User: Which surface of Salmonella typhi's glucose-specific PTS component EIIA does this antibody Fv cover?

Target EIIA domain: DVVFAEKIVGDGIAIKPTGNKMVAPVDGTIGKIFETNHAFSIESDSGIELFVHFGIDTVELKGEGFKRIAEEGQRVKVGDPVIEFDLPLLEEKAKSTLTPVVISN

Starting Fv: VH: QVQLVQSGAEVKKPGASVKVSCKASGYTFTGDLINWMRQAPGQGLEWMGWINDKTGRTTYADKFQGRVTFTLDTSISTAYMELSRLRSDDTAVYYCARLDGDEVVVGPGLSIWGQGTLVTVSS VL: DVVMTQSPLSLPVTLGQPASISCRSSQSFDEDDPLTFLHWYLQKPGQSPQLLIYLASIRASGVPDRFSGSGSGTDFTLKISRVEAEDVGVYYCMQEREDTDTFGQGTKLEIK

Model: It covers a hydrophobic patch around Phe34, Phe51, Ile56 and Pro100, bordered by histidines and charged residues. Structures and binding changes here are all computational predictions, not laboratory measurements. Numbering runs sequentially along each chain; binder residues carry VH or VL, and the rest are the target's.

User: Weaker or stronger: the mutant with VL Pro34Gly and VL Asp99Ala?

Model: Neither, by prediction. VL Pro34 rests against Phe34, Ala39, Phe51 and His53, whereas glycine only grazes the phenylalanines. A new backbone hydrogen bond between VL Asp33 and His38 may compensate. VL position 99 stays peripheral.

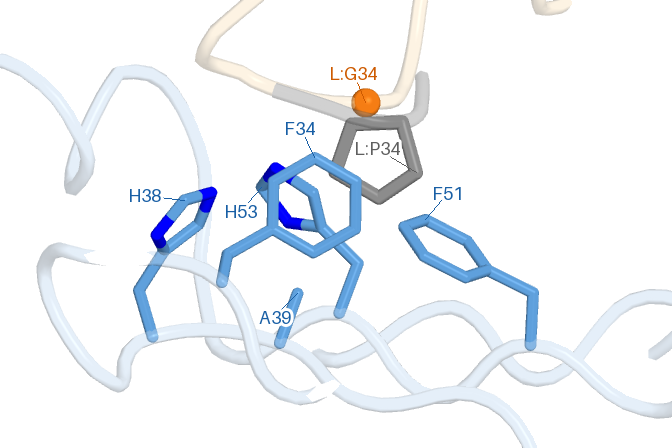
VL Pro34Gly is shown with the old side chain gray, the new residue orange, and target residues including Phe34 and Phe51 blue. These views use one predicted model apiece and draw its polar contacts as dashes; a bond that most other predictions lack is treated as absent in the text.

User: Do VH Pro108Phe and VL Glu98Leu strengthen binding?

Model: No, predicted binding stays about the same. Phenylalanine reaches beyond Pro100 to Ala14, Ile56 and Leu98. Leucine replaces repulsion from Glu60 with packing, and its backbone hydrogen bond shifts from Asp57 to Lys95.

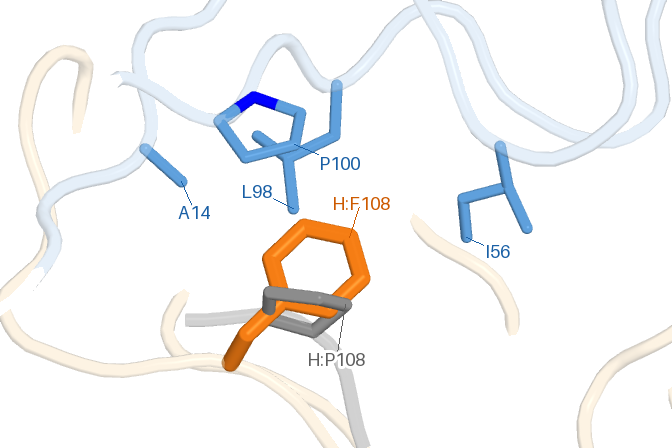
VH Pro108Phe appears with Ala14, Ile56, Leu98 and Pro100.

User: Say we introduce VH Pro108Phe alone. Gain, loss, or no real change?

Model: Probably a loss in modelled binding. The ring makes the same added contacts, so more packing alone does not explain the result.

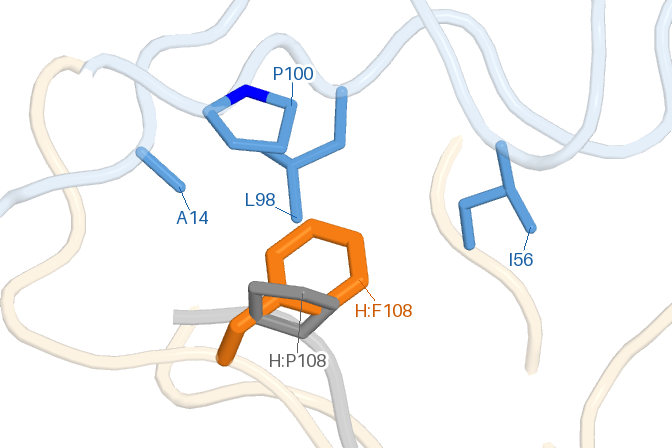
Ala14, Ile56, Leu98 and Pro100 accompany VH Pro108Phe.

User: Weaker or stronger with VH Val105Ile and VL Asp30Ser?

Model: Neither, as computed. Isoleucine keeps the backbone hydrogen bond to Ala14 and also reaches Lys16. Serine stays against Val59 and removes a negative charge near Glu60, without evident net benefit.

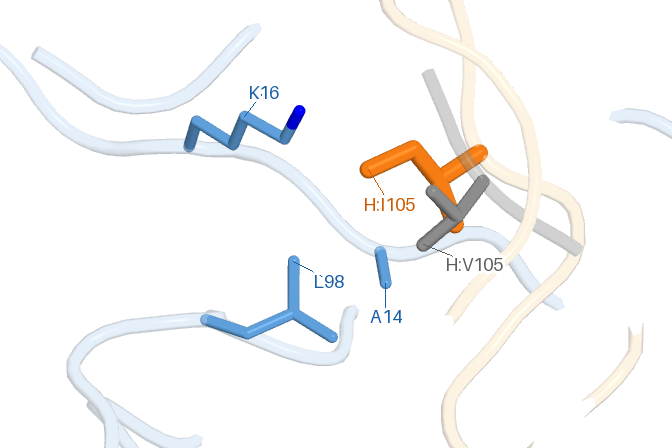
VH Val105Ile appears with Ala14, Lys16 and Leu98.

User: Do VH Asp102Glu, VH Pro108Phe and VL Glu98Met strengthen binding?

Model: Yes, predicted binding strengthens, and this mutant becomes the working design. Methionine keeps the backbone bond to Asp57, removes repulsion from Glu60, and nestles against Asp57, Leu61, Ala94 and Lys95. Phenylalanine spreads as before, while VH position 102 still only brushes Lys16. A flexible, neutral side chain plausibly suits the acidic edge, but no mutant isolates methionine's contribution.

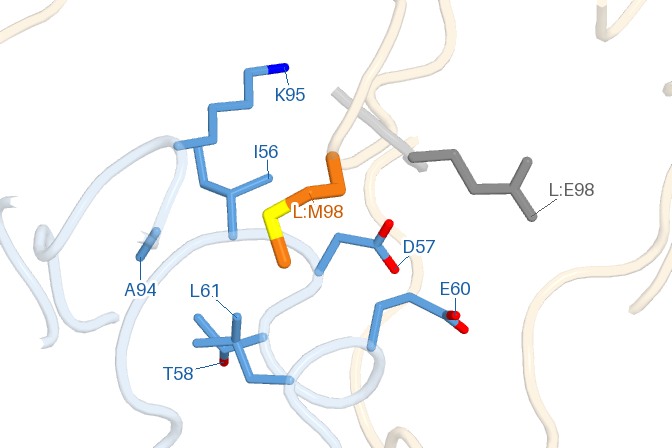
VL Glu98Met appears with Asp57, Glu60, Leu61 and Lys95.

User: Say we add VH Glu103Val, VL Asp33Pro and VL Phe37Gln. Gain, loss, or no real change?

Model: A large predicted loss, with no reliable placement of the Fv. Beforehand, VL Asp33 hydrogen-bonds to His38 and His53, VL Phe37 covers His53, Ile56 and Pro100, and VH Glu103 makes little contact. Losing those bonds and the aromatic packing could both matter.

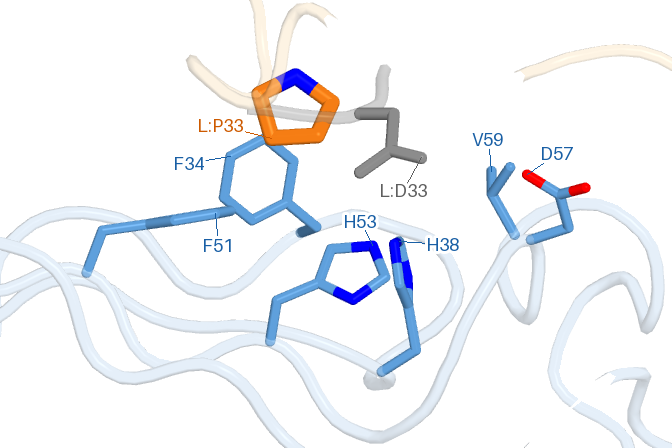
VL Asp33Pro appears with His38, His53 and Asp57.

User: Weaker or stronger with VH Val104Glu?

Model: Far weaker, by prediction. Valine lies against Ile13, and a charge probably suits that hydrophobic contact poorly. The mutant's bound arrangement is too uncertain to describe.

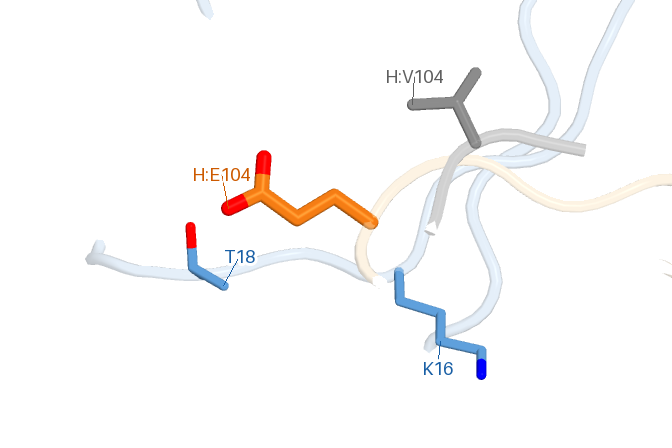
VH Val104Glu appears with Lys16 and Thr18, the old binder overlaid on the new pose.

User: Do VH Val104Ile, VH Val105Pro and VL Met98Phe strengthen binding?

Model: No, modelled binding probably weakens. Isoleucine leaves Ile13, and proline, which has no backbone NH, loses the bond to Ala14. Phenylalanine only skims Asp57 and Lys95, giving up methionine's packing and backbone bond. Any of these could contribute.

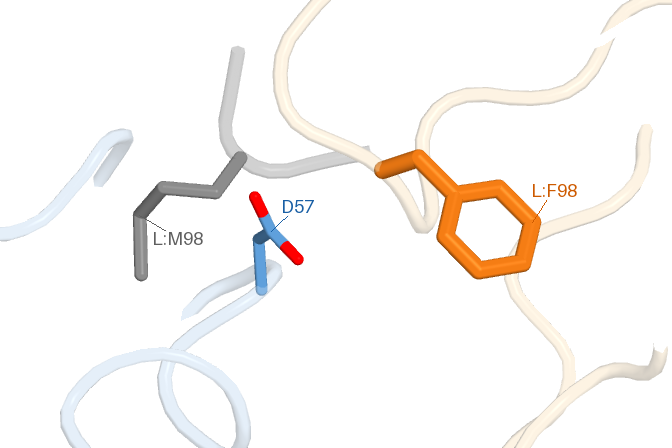
VL Met98Phe appears with Asp57, the old binder overlaid on the new pose.

User: Say we introduce VH Asp32Gly and VL Leu35Phe. Gain, loss, or no real change?

Model: A large computed loss, leaving no dependable bound structure. Glycine cannot keep aspartate's salt bridge to Lys16, and phenylalanine may crowd leucine's place among Phe51, His53, Pro100 and Val102. Their effects cannot be separated.

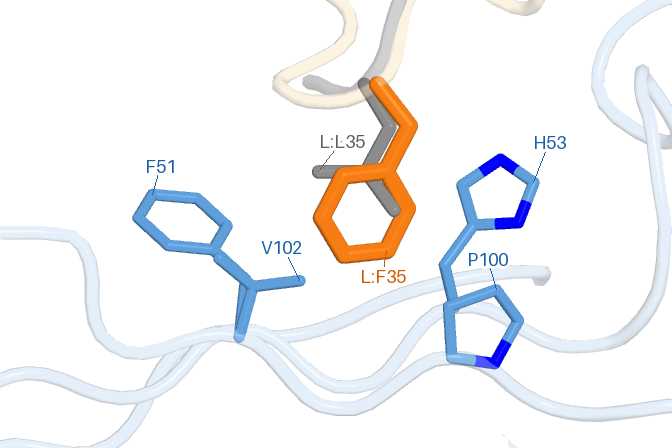
VL Leu35Phe appears with Phe51, His53, Pro100 and Val102.

User: Weaker or stronger with VH Val106Glu and VH Gly107Asn?

Model: Stronger, by prediction, and both swaps join the working design. The old residues only graze the surface around Gly12. Glutamate does likewise, and asparagine has no consistent partner, so the contacts do not explain the gain.

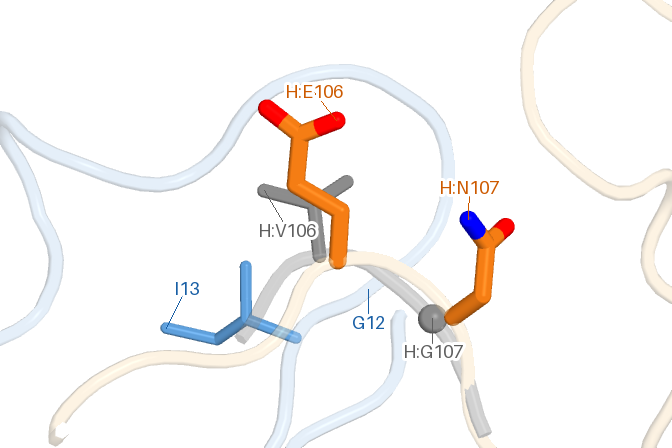
VH Val106Glu and VH Gly107Asn appear with Gly12 and Ile13.

User: Do VH Arg57Gln and VL Phe37Asn strengthen binding?

Model: No, predicted binding gets weaker. Glutamine loses arginine's hydrogen bond to the Ala94 backbone, and asparagine gives up the ring's packing against His53 and Ile56. Both replacements may be too short for these contacts.

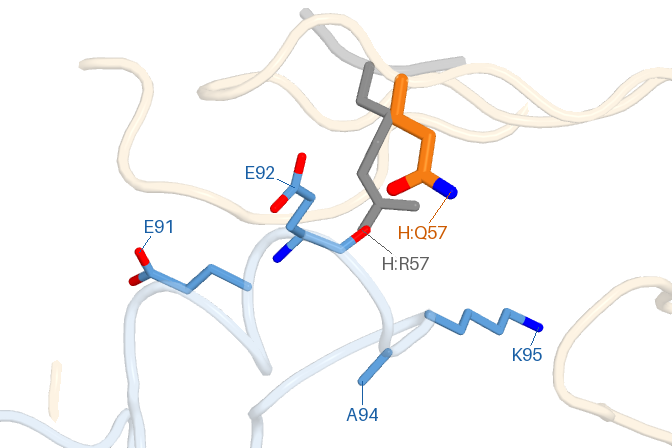
VH Arg57Gln appears with Glu91, Glu92 and Ala94.

User: Say we add VL Pro34Gly and VL Met98Ser. Gain, loss, or no real change?

Model: A slight predicted loss. Glycine again largely vacates the aromatic patch. Serine makes a backbone bond to Lys95 but forfeits methionine's contacts with Asp57, Glu60 and Leu61. Reduced packing may account for the dip.

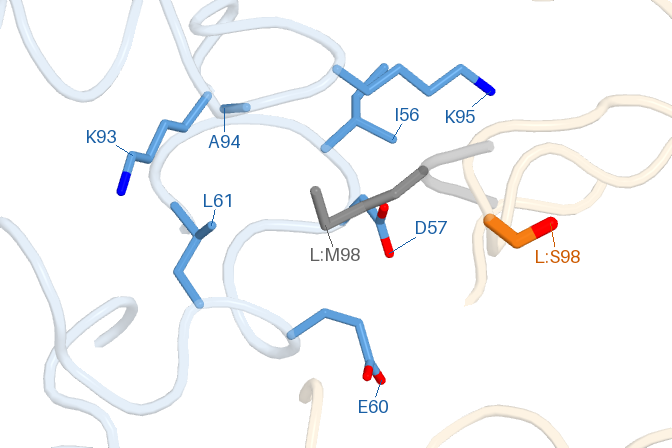
VL Met98Ser appears with Asp57, Glu60, Leu61 and Lys95.

User: Weaker or stronger with VL Asp33Gln?

Model: Stronger, as modelled, and the working design takes this swap. Aspartate bonds to His38 and His53 but sits near the similarly charged Asp57. Glutamine bonds to His53 and Asp57 itself, still resting on Val59. Its neutral amide can donate hydrogen bonds, which likely turns a repelling neighbour into a partner.

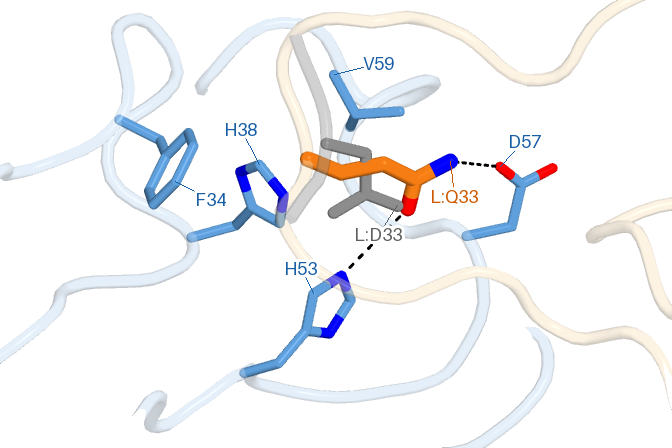
VL Asp33Gln appears with His38, His53, Asp57 and Val59.

User: Does VH Val105Ile alone strengthen binding?

Model: No, expected binding stays about the same. Both residues touch Ala14 and Leu98 and bond to Ala14 backbone to backbone, so the extra carbon seems to add little.

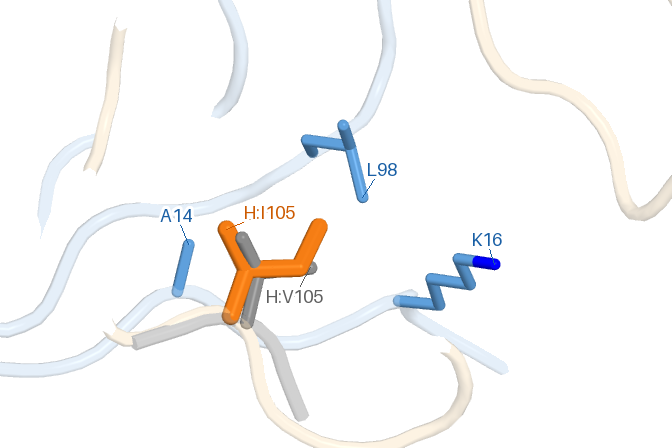
Ala14, Lys16 and Leu98 accompany VH Val105Ile.

User: Say we introduce VH Phe108Val. Gain, loss, or no real change?

Model: No real change is predicted. Valine loses Ile56 and only brushes Ala14, Leu98 and Pro100. The ring's broad contact therefore seems dispensable here, though the working design keeps it.

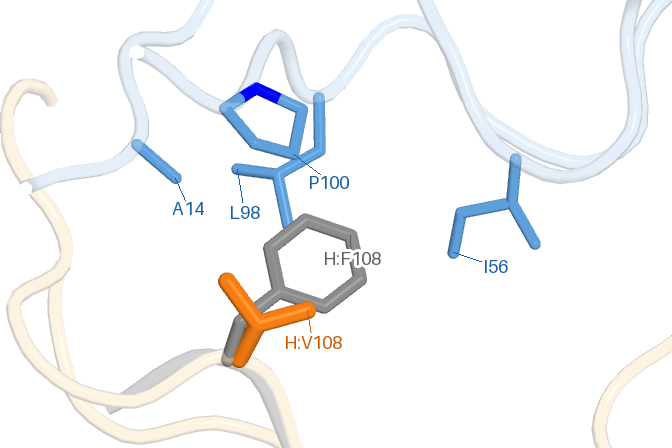
VH Phe108Val appears with Ala14, Ile56, Leu98 and Pro100.

User: Weaker or stronger with VL Glu96Met?

Model: Far weaker, by prediction. Both side chains lie against Ile56, but glutamate's salt bridge to Lys95 gives way to a backbone hydrogen bond. That suggests the charge matters, and hydrophobic contact cannot replace it.

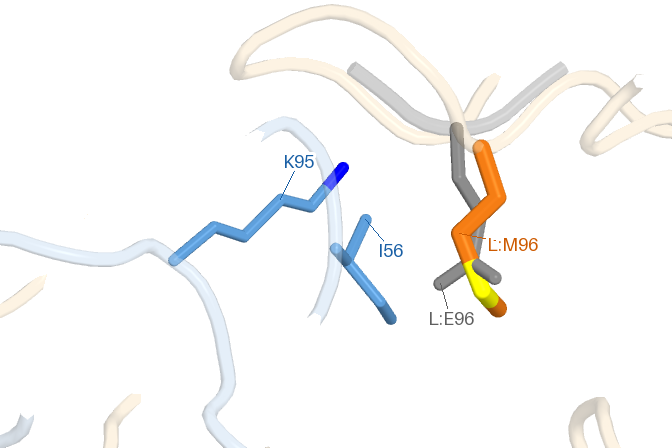
VL Glu96Met appears with Ile56 and Lys95.

User: Do VH Arg57His and VL Ile58Asn strengthen binding?

Model: No, computed binding gets much weaker. Histidine leans on Glu92 but loses arginine's bonds to the Glu92 and Ala94 backbones. Asparagine loses isoleucine's packing against Asp11 and Val102, and VL Gln33 loses its bond to His53. Either swap could be responsible.

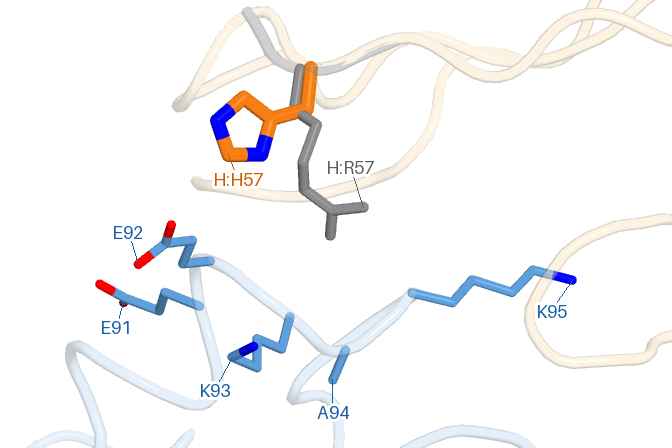
VH Arg57His appears with Glu92, Ala94 and Lys95.

User: Which design comes out best overall?

Model: The working design with VH Asp102Glu, VH Val106Glu, VH Gly107Asn, VH Pro108Phe, VL Asp33Gln and VL Glu98Met is predicted to bind far better than the start, with moderate confidence in its interface.

Final Fv: VH: QVQLVQSGAEVKKPGASVKVSCKASGYTFTGDLINWMRQAPGQGLEWMGWINDKTGRTTYADKFQGRVTFTLDTSISTAYMELSRLRSDDTAVYYCARLDGEEVVENFGLSIWGQGTLVTVSS VL: DVVMTQSPLSLPVTLGQPASISCRSSQSFDEDQPLTFLHWYLQKPGQSPQLLIYLASIRASGVPDRFSGSGSGTDFTLKISRVEAEDVGVYYCMQERMDTDTFGQGTKLEIK

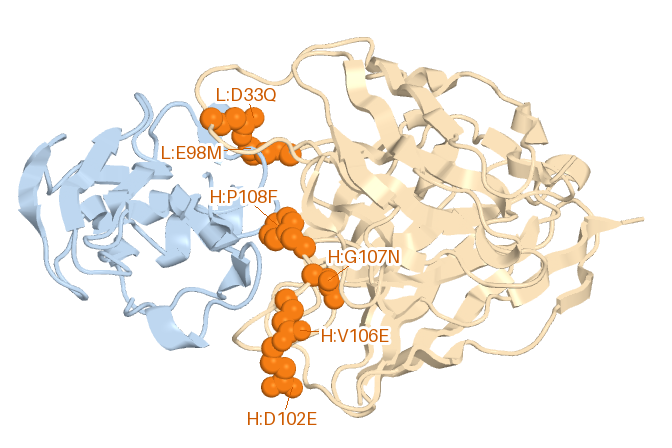
The final complex shows the target pale blue, the binder pale orange, and changed side chains as orange spheres.

User: What does this target want from a binder?

Model: The single swaps are clearest: predictions favor a hydrophobic side chain at VH position 104 against Ile13, an acid at VL position 96 for Lys95, and a neutral amide at VL position 33 between His53 and Asp57.

Less directly, combined swaps favor flexible VL Met98 near Leu61, hydrophobic VL Leu35, VL Phe37 and VL Ile58, acidic VH Asp32 for Lys16, and long, hydrogen-donating VH Arg57. They also favor VH Glu106 with VH Asn107, for unclear reasons. Valine and isoleucine both suit VH position 105, keeping its backbone bond to Ala14.

The predictions argue against charge beside Ile13, an acid facing Asp57 and, more tentatively, proline at hydrogen-bonding positions. They give no reason to add bulk merely for more contact.